Fitting an antibody to an archaeal cyclophilin-like domain

A phenylalanine sits on a loop of the target, an archaeal cyclophilin TM1367-like domain-containing protein, just beyond a strand bearing two arginines. The binder that meets this site is an antibody Fv, numbered sequentially along each chain. All structures and binding effects here are predicted by a model, and none is an experimental finding.

The target sequence: MNSDAGLVPITIELFSIGQINGHIIRYIAPHSADAIIDKIPFVLRGRFNFGPKKYWTLLGLGIHKGPNSKSRKHVERGDIVYNPKTDELIIVIENVEMPNKVNLIGKVSSNLELLLEAKNGLNTKILKKH

The starting antibody: VH: QVQLQESGAEVMKPGASVKISCKATGYSIIHFNMEWMKQRPGGGLEYIGEINAVVGKPYYNEKFKGKATFTADTSSNTAYMQLSSLTSEDSAVYYCARLSEDESYWGQGTTLTVSS VL: DIELTQSPATLSVTPGDSVSLSCRASQSVGEELHWYQQKSHEPPRLLIKYFTELASGIPSRFSGSGSGTDFTLSINSVETEDFGMYFCGQDYGYTYTFGGGTKLEIK

A model of the two together, with the target as the first chain:
Amino acid sequence: MNSDAGLVPITIELFSIGQINGHIIRYIAPHSADAIIDKIPFVLRGRFNFGPKKYWTLLGLGIHKGPNSKSRKHVERGDIVYNPKTDELIIVIENVEMPNKVNLIGKVSSNLELLLEAKNGLNTKILKKH
Amino acid sequence: QVQLQESGAEVMKPGASVKISCKATGYSIIHFNMEWMKQRPGGGLEYIGEINAVVGKPYYNEKFKGKATFTADTSSNTAYMQLSSLTSEDSAVYYCARLSEDESYWGQGTTLTVSS
Amino acid sequence: DIELTQSPATLSVTPGDSVSLSCRASQSVGEELHWYQQKSHEPPRLLIKYFTELASGIPSRFSGSGSGTDFTLSINSVETEDFGMYFCGQDYGYTYTFGGGTKLEIK
């Protein structure tokens, strides 16, 4: 079926709130992306950055992968990134410069605005979409 | 309207085990992790650990590994902490909590007295 | 683990006095420093989140300040209901730690 095996559709479930749709991009940071795909499904607690809500961070991912030549500090609304320094998965709400270089591993496709209803500590589930 | 209701005070002998319950109302324990705290006489608070009720995965502070065991029952919306091999050092008030950076909710506390 | 050291251990004041309570972290906790009040036989109550932001329903006589490793809770014109224990707590890592507390008592 799947005409682009480099894109893995996912759902990001915000418990009590709803579901965000997106995909993992396997070919930009393949070691991080494939390690994340191998862990799906998982549930981690999330939290916002301090100050204005720019991104939602899922804590304790547990893949411990490093940066690569495409790692960047500038991230844009809808990016799904892996932070190799902290071993965390991050969903970007608004354009921002990260404190360190991160690996782009996916994009949100719809319902990103639901994150603004979340509270710090909320369990967040990542699922493959079939 | 979030409330955490703990089980009542316990008086136990050394070497026994005790199980403290924490029933949540106003939210589901699958939405947020449940934390457990110990407070000794004199006011010091210690983080015991937490449980993710979705997967039943606990995290324990190193100091409490082998002492505390967390479980959760999502059908009754209740978290549990068992303390084993009790000594007088375990005499304290124990809290369950849902600690959010925007909010904090605490149970009323469970007083445990371990005496010979 | 990150250690939080509170000082003084006890602060004896008269209602109407202004006071400052100190919390020092063994390493930077960024913005993840919170203050709690605990009255006798009650669970802790969140006073200040992110070292400066008043929690809901907390009077404006309470304020927080600091940076990195040094944090201060200030109470302007202490009222009789303010006496009790005060704790700082941090969750910068994946674990929580708390200071030993400052007892605010009537002189």
């Amino acid at each position: 079926m799947n005409s682009d095996a480099g894109l893995v559709p996912i759902t990001i479930e915000l418990f009590s709130i709803g579901q965000i749709n997106g995909h993992i991009i396997r070919y930009i940071a393949p070691h991080s992306a494939d390690a994340i795909i191998d862990k799906i499904p998982f549930v981690l607690r999330g939290r916002f950055n301090f100050g204005p809500k720019k991104y939602w961070t899922l804590l304790g991912l547990g893949i411990h992968k490093g940066p690569n030549s495409k790692s960047r500090k500038h991230v844009e609304r809808g990016d799904i990134v892996y932070n190799p320094k902290t071993d965390e998965l991050i969903i970007v709400i608004e354009n921002v410069e990260m404190p360190n270089k991160v690996n782009l591993i996916g994009k949100v496709s719809s319902n990103l605005e639901l994150l603004l209803e979340a509270k710090n500590g909320l369990n967040t589930k990542i699922l493959k979409k079939h | 309207q979030v409330q955490l209701q703990e089980s009542g005070a316990e008086v136990m002998k050394p070497g026994a085990s005790v199980k403290i319950s924490c029933k949540a109302t106003g939210y589901s324990i699958i939405h947020f992790n449940m934390e457990w705290m110990k407070q000794r006489p004199g006011g010091g608070l210690e983080y015991i650990g937490e449980i993710n009720a979705v997967v039943g995965k606990p995290y324990y502070n190193e100091k409490f590994k082998g002492k505390a065991t967390f479980t959760a029952d999502t059908s009754s919306n209740t978290a549990y902490m068992q303390l084993s091999s009790l000594t007088s050092e375990d005499s304290a008030v124990y809290y369950c909590a849902r600690l959010s950076e925007d909010e904090s909710y605490w149970g009323q506390g469970t007083t445990l007295t371990v005496s010979s | 683990d990150i250690e939080l050291t509170q000082s003084p251990a006890t602060l004896s004041v008269t209602p109407g006095d202004s006071v400052s309570l100190s919390c020092r972290a063994s390493q930077s906790v960024g913005e993840e420093l919170h203050w709690y009040q605990q009255k006798s036989h009650e669970p802790p109550r969140l006073l200040i989140k992110y070292f400066t932001e008043l929690a809901s329903g907390i009077p404006s006589r309470f304020s927080g300040s600091g940076s990195g490793t040094d944090f201060t809770l200030s109470i302007n014109s202490v009222e009789t209901e303010d006496f009790g224990m005060y704790f700082c707590g941090q969750d910068y890592g994946y674990t929580y730690t708390f200071g030993g507390g400052t007892k605010l008592e009537i002189k």

Each mutant is built on, and compared with, the baseline, meaning the best design so far. Antibody residues are labelled heavy-chain or light-chain, and their contacts are always target residues.

Heavy-chain N52, in CDR-H2, only grazes V43 and N123. Is N52Q predicted to improve on the baseline? Yes, and it is carried forward. The glutamine packs against V43 and hydrogen-bonds to both the V43 backbone and N123. Its extra methylene probably brings the amide within reach of these strand residues, outweighing some contacts lost with N120 and R47.

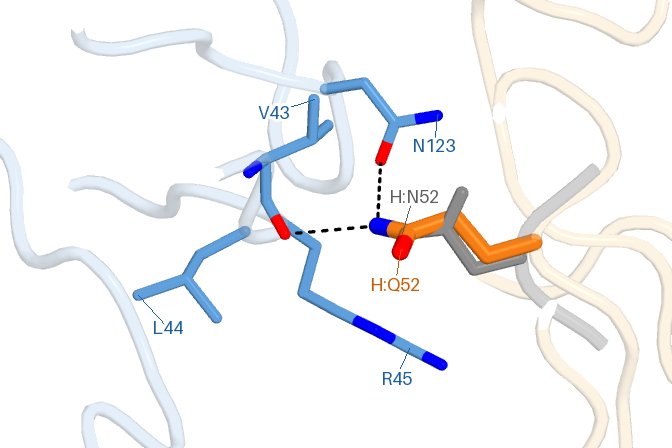
Heavy-chain N52Q near target V43 and N123, with the old side chain gray, the new one orange and target residues blue. The close-ups each come from a single predicted structure, whose polar contacts are dashed; the text goes by what most predictions agree on, which may be fewer bonds.

Heavy-chain H31, in CDR-H1, rests on F15 and S16 and bonds to N123 through its backbone, while heavy-chain V54, in CDR-H2, packs against F15 and V43. Do H31L and V54N together weaken or strengthen the predicted grip? They weaken it greatly and are dropped. The model cannot place this mutant with confidence. Losing a ring and adding an amide may both disturb the packing around F15, but neither can be singled out.

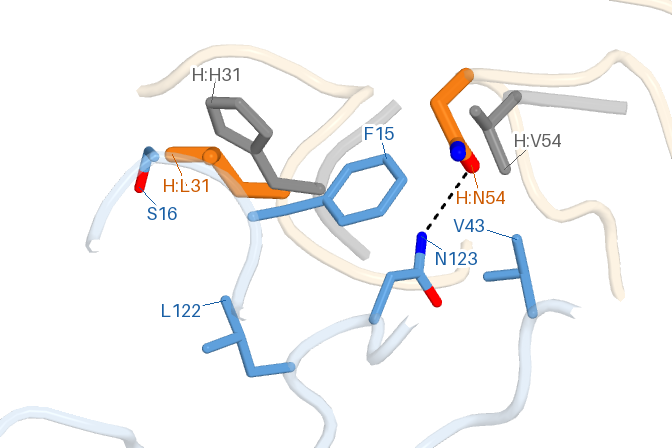
Heavy-chain H31L and V54N beside target F15, S16 and V43.

Heavy-chain I30, in CDR-H1, touches F15 and makes a backbone hydrogen bond to N123. Light-chain Y96, in CDR-L3, brushes R45. Are I30T and Y96L together expected to help, hurt or do neither? They help, and both join the baseline. The threonine keeps the backbone bond but leaves F15, and the leucine has no lasting contact. The contacts do not explain the gain.

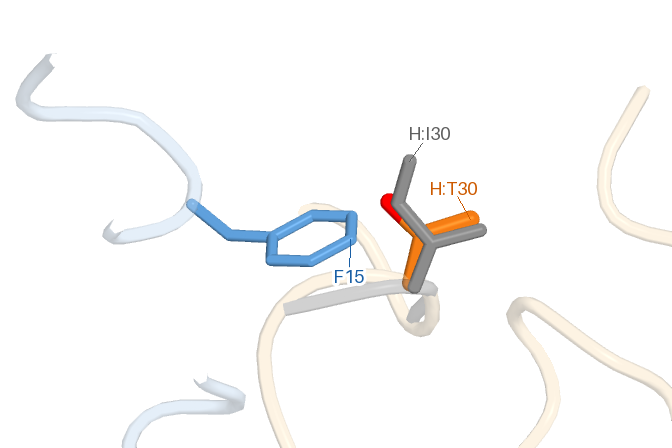
Heavy-chain I30T beside target F15.

Heavy-chain H31 still lies against F15 and S16, bonded backbone to backbone with N123. Is H31F a predicted improvement? No, it is roughly equal, so histidine stays. Phenylalanine keeps those contacts and adds a backbone bond to N123, suggesting that one flat ring can stand in for another here.

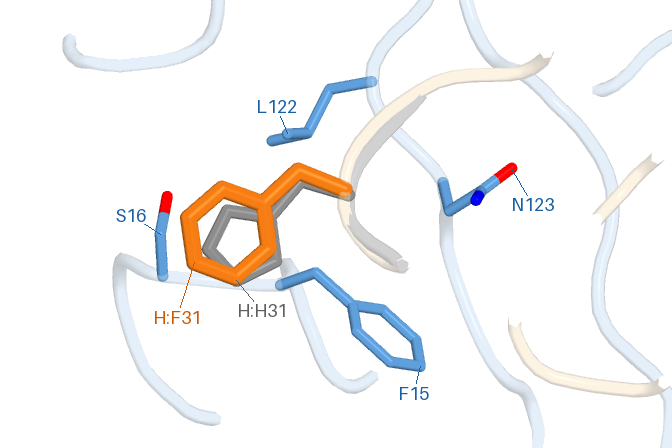
Heavy-chain H31F with target F15, S16 and N123.

Heavy-chain E101, in CDR-H3, packs against R47 and forms a salt bridge with it, while light-chain L96 has no steady partner. Does pairing E101D with L96I loosen or tighten the modelled hold? It loosens it, and neither swap is kept. Aspartate retains the bridge and gains N120 contacts, but no longer packs on R47, and heavy-chain E103 loses its bridge to K119. The shorter acid may pull the loop out of position, though the isoleucine, also without a partner, could contribute.

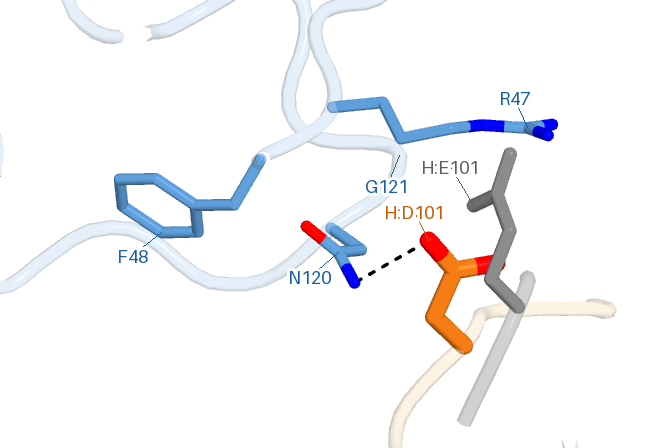
Heavy-chain E101D with target R47 and N120.

Heavy-chain E103, also in CDR-H3, forms a salt bridge with K119. Is E103K predicted to help, hurt or be neutral? It hurts badly and is discarded. No reliable pose emerges, plausibly because an attraction has become a repulsion between two lysines.

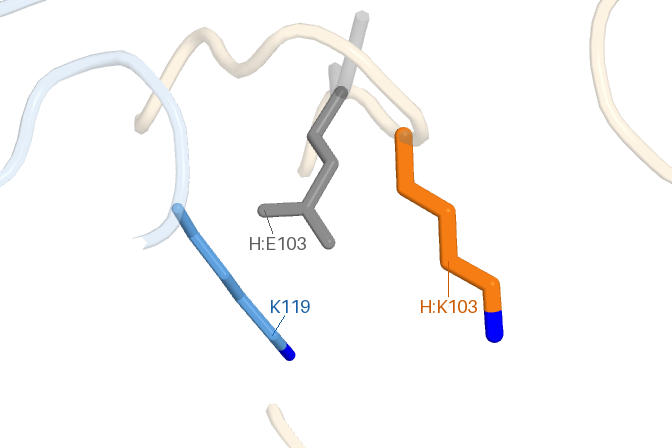
Heavy-chain E103K, laid onto the baseline's pose, with target K119.

Heavy-chain F32, in CDR-H1, packs against G121 and L122. Does F32M improve on the baseline in the prediction? No, it is a large step backward, and phenylalanine stays. The binding pose becomes uncertain. Glycine leaves the strand's backbone exposed, and a rigid ring probably covers that surface better than a flexible chain.

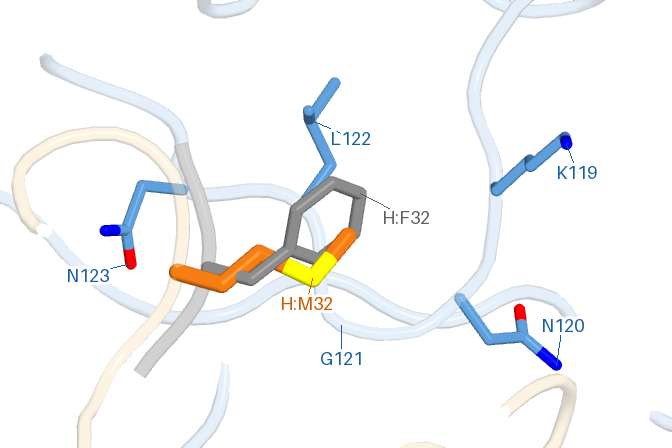
Heavy-chain F32M with target G121 and L122.

Light-chain E31, in CDR-L1, lies against F50, the loop phenylalanine. Does E31Y weaken or strengthen the computed grip? It strengthens it and enters the baseline. Tyrosine packs on the same residue, so the likely gain is in the kind of contact: an aromatic ring suits a nonpolar neighbour better than a carboxylate does.

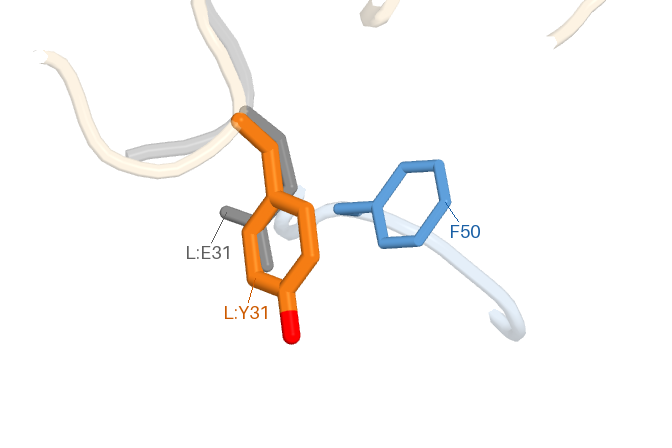
Light-chain E31Y beside target F50.

Heavy-chain F32 now touches K119, G121 and L122, and heavy-chain S100, in CDR-H3, touches N120. How do F32Y and S100P rate together in the model: helpful, harmful or neutral? Harmful, so both are dropped. Tyrosine keeps G121 and L122 but loses K119, and proline leaves N120. Heavy-chain D102 also loses a hydrogen bond to N120, and heavy-chain E103 its salt bridge. Proline may distort the loop, or the added hydroxyl may fit poorly.

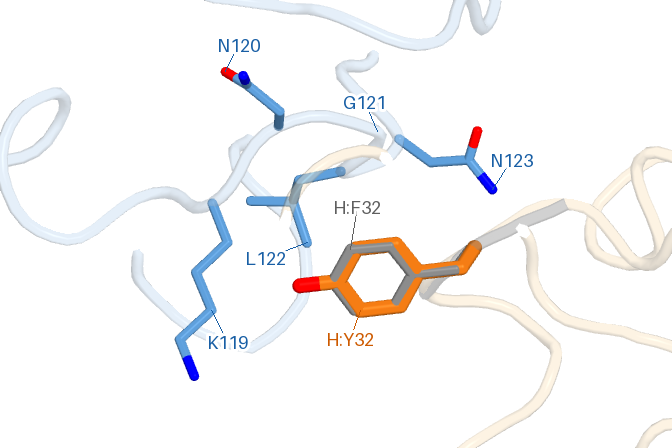
Heavy-chain F32Y with target K119, G121 and L122.

Light-chain D91, in CDR-L3, hydrogen-bonds to R47 through its backbone. Is D91T expected to beat the baseline? No, they are about level, and aspartate stays. Threonine makes the same bond, which presumably depends little on the side chain.

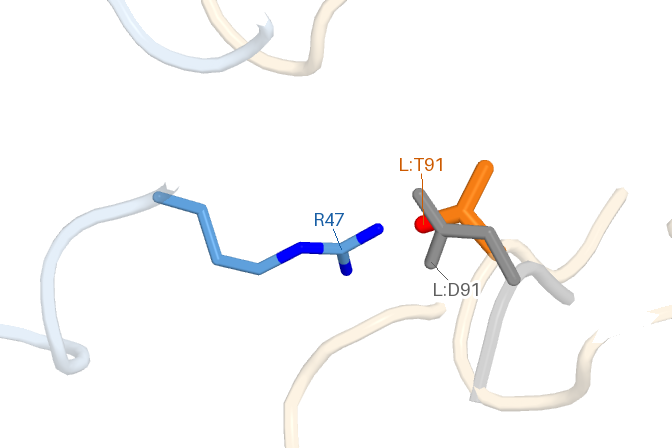
Light-chain D91T beside target R47.

Light-chain E32, in CDR-L1, forms a salt bridge with R47. Does E32Y loosen or tighten the predicted hold? It tightens it and is kept. The tyrosine packs against R47, and light-chain Y92 gains a backbone hydrogen bond to that arginine. A ring can lie favorably along arginine's flat, charged end, and with heavy-chain E101 already supplying an acid, the second may have been dispensable.

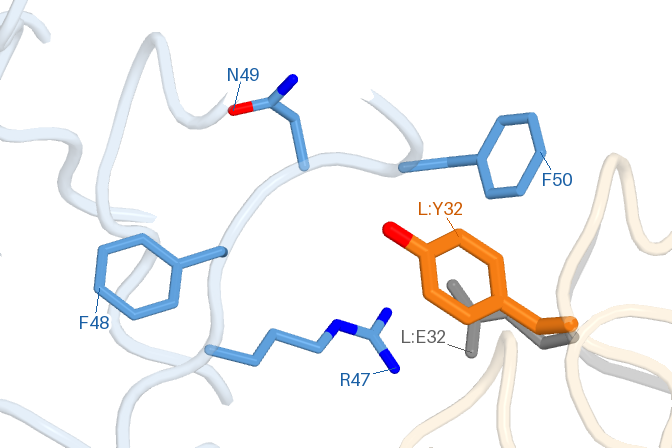
Light-chain E32Y with target R47 and F50.

Light-chain L96 makes no consistent contact. Is L96Y, which restores the starting residue, predicted to help, hurt or be neutral? It is neutral, and leucine stays. The tyrosine only skims R45, and hydrogen bonds to N123 and R47 are lost elsewhere. This hints that heavy-chain I30T supplied the earlier joint gain, although the baseline has changed since.

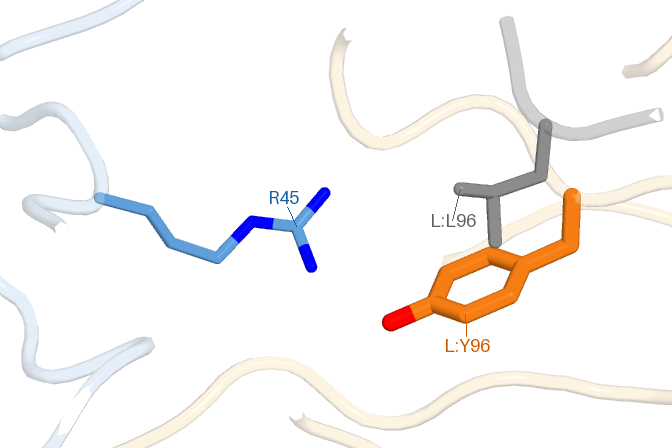
Light-chain L96Y near target R45.

Heavy-chain H31 continues to cover F15 and S16 and to pair with the N123 backbone. Is H31K a computed improvement? No, it is far worse and is dropped. Lysine keeps the backbone pairing, hydrogen-bonds to S16 and packs on S16 and L122, but abandons F15. Heavy-chain Q52 also loses its bond to N123. Since phenylalanine is tolerated here, a ring against F15 seems to matter more than the new contacts.

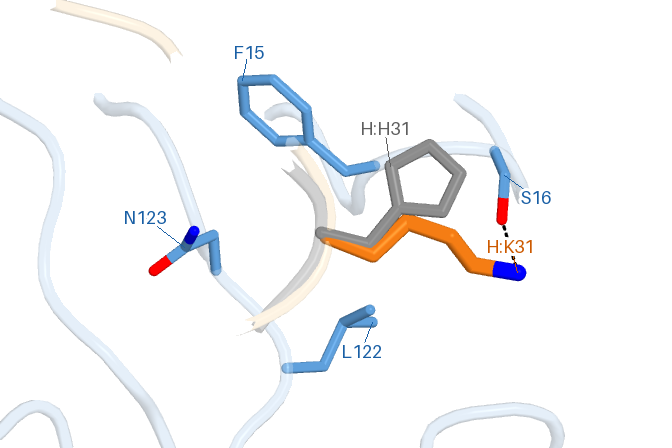
Heavy-chain H31K with target F15, S16 and L122.

Heavy-chain Q52 packs on V43 and hydrogen-bonds to its backbone and to N123. Does Q52M weaken or strengthen the expected grip? It weakens it, so glutamine stays. Methionine packs against V43, L44 and N123 but makes neither bond, and heavy-chain N33 loses its own bond to N123. With asparagine apparently too short, the position seems to need both reach and a polar tip.

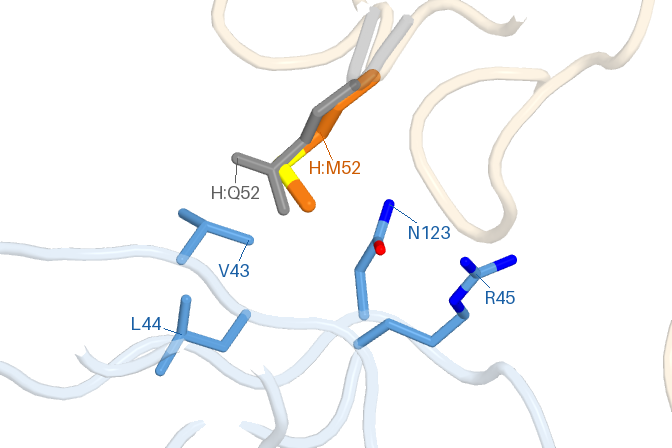
Heavy-chain Q52M with target V43, L44 and N123.

Heavy-chain E103 still bridges to K119. On the present baseline, is E103K predicted to help, hurt or be neutral? It hurts, though less than before, and is dropped. The lysine finds no steady partner, and heavy-chain E101 loses its bridge to R47. Like charges are again the probable cause, perhaps cushioned by the new light-chain tyrosines.

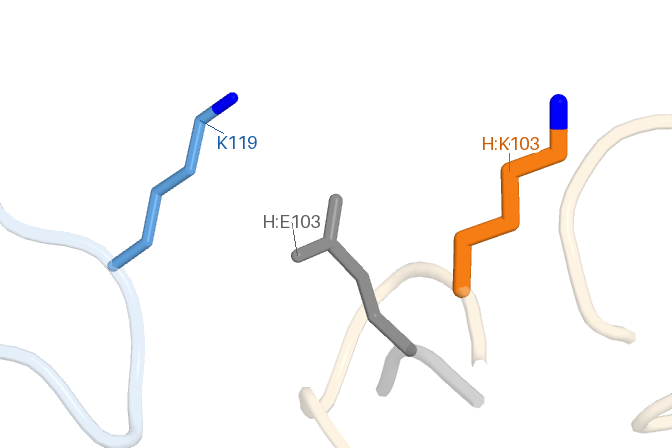
Heavy-chain E103K near target K119.

The best design overall carries heavy-chain I30T and N52Q with light-chain E31Y, E32Y and Y96L. It is predicted to be far better than the start, with a confidently modelled interface.

Its sequence: VH: QVQLQESGAEVMKPGASVKISCKATGYSITHFNMEWMKQRPGGGLEYIGEIQAVVGKPYYNEKFKGKATFTADTSSNTAYMQLSSLTSEDSAVYYCARLSEDESYWGQGTTLTVSS VL: DIELTQSPATLSVTPGDSVSLSCRASQSVGYYLHWYQQKSHEPPRLLIKYFTELASGIPSRFSGSGSGTDFTLSINSVETEDFGMYFCGQDYGYTLTFGGGTKLEIK

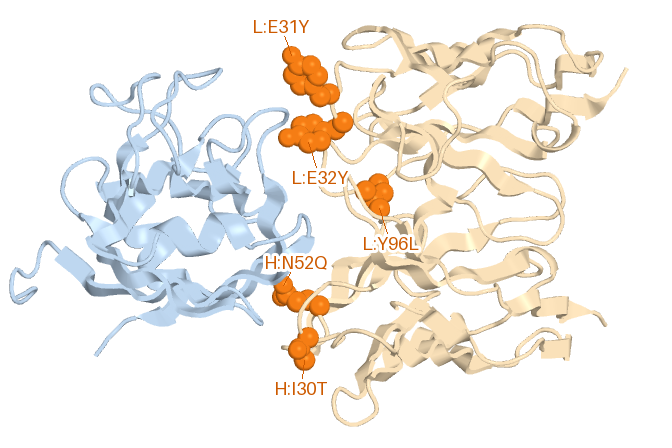
The final complex, with the target pale blue, the antibody pale orange and side chains that differ from the start as orange spheres.

For this target, the predictions favor rings at light-chain 31 against F50, light-chain 32 against R47 and heavy-chain 31 against F15, plus phenylalanine at heavy-chain 32 over G121 and L122. They favor glutamine at heavy-chain 52, reaching V43 and N123, and an acid at heavy-chain 103 facing K119. Heavy-chain E50 and E101 also bridge to R45 and R47, though neither is tested alone. Light-chain 91 and 96 appear more forgiving. The predictions argue against lysine at heavy-chain 31 or 103, and against methionine in place of the ring at heavy-chain 32 or the amide at heavy-chain 52.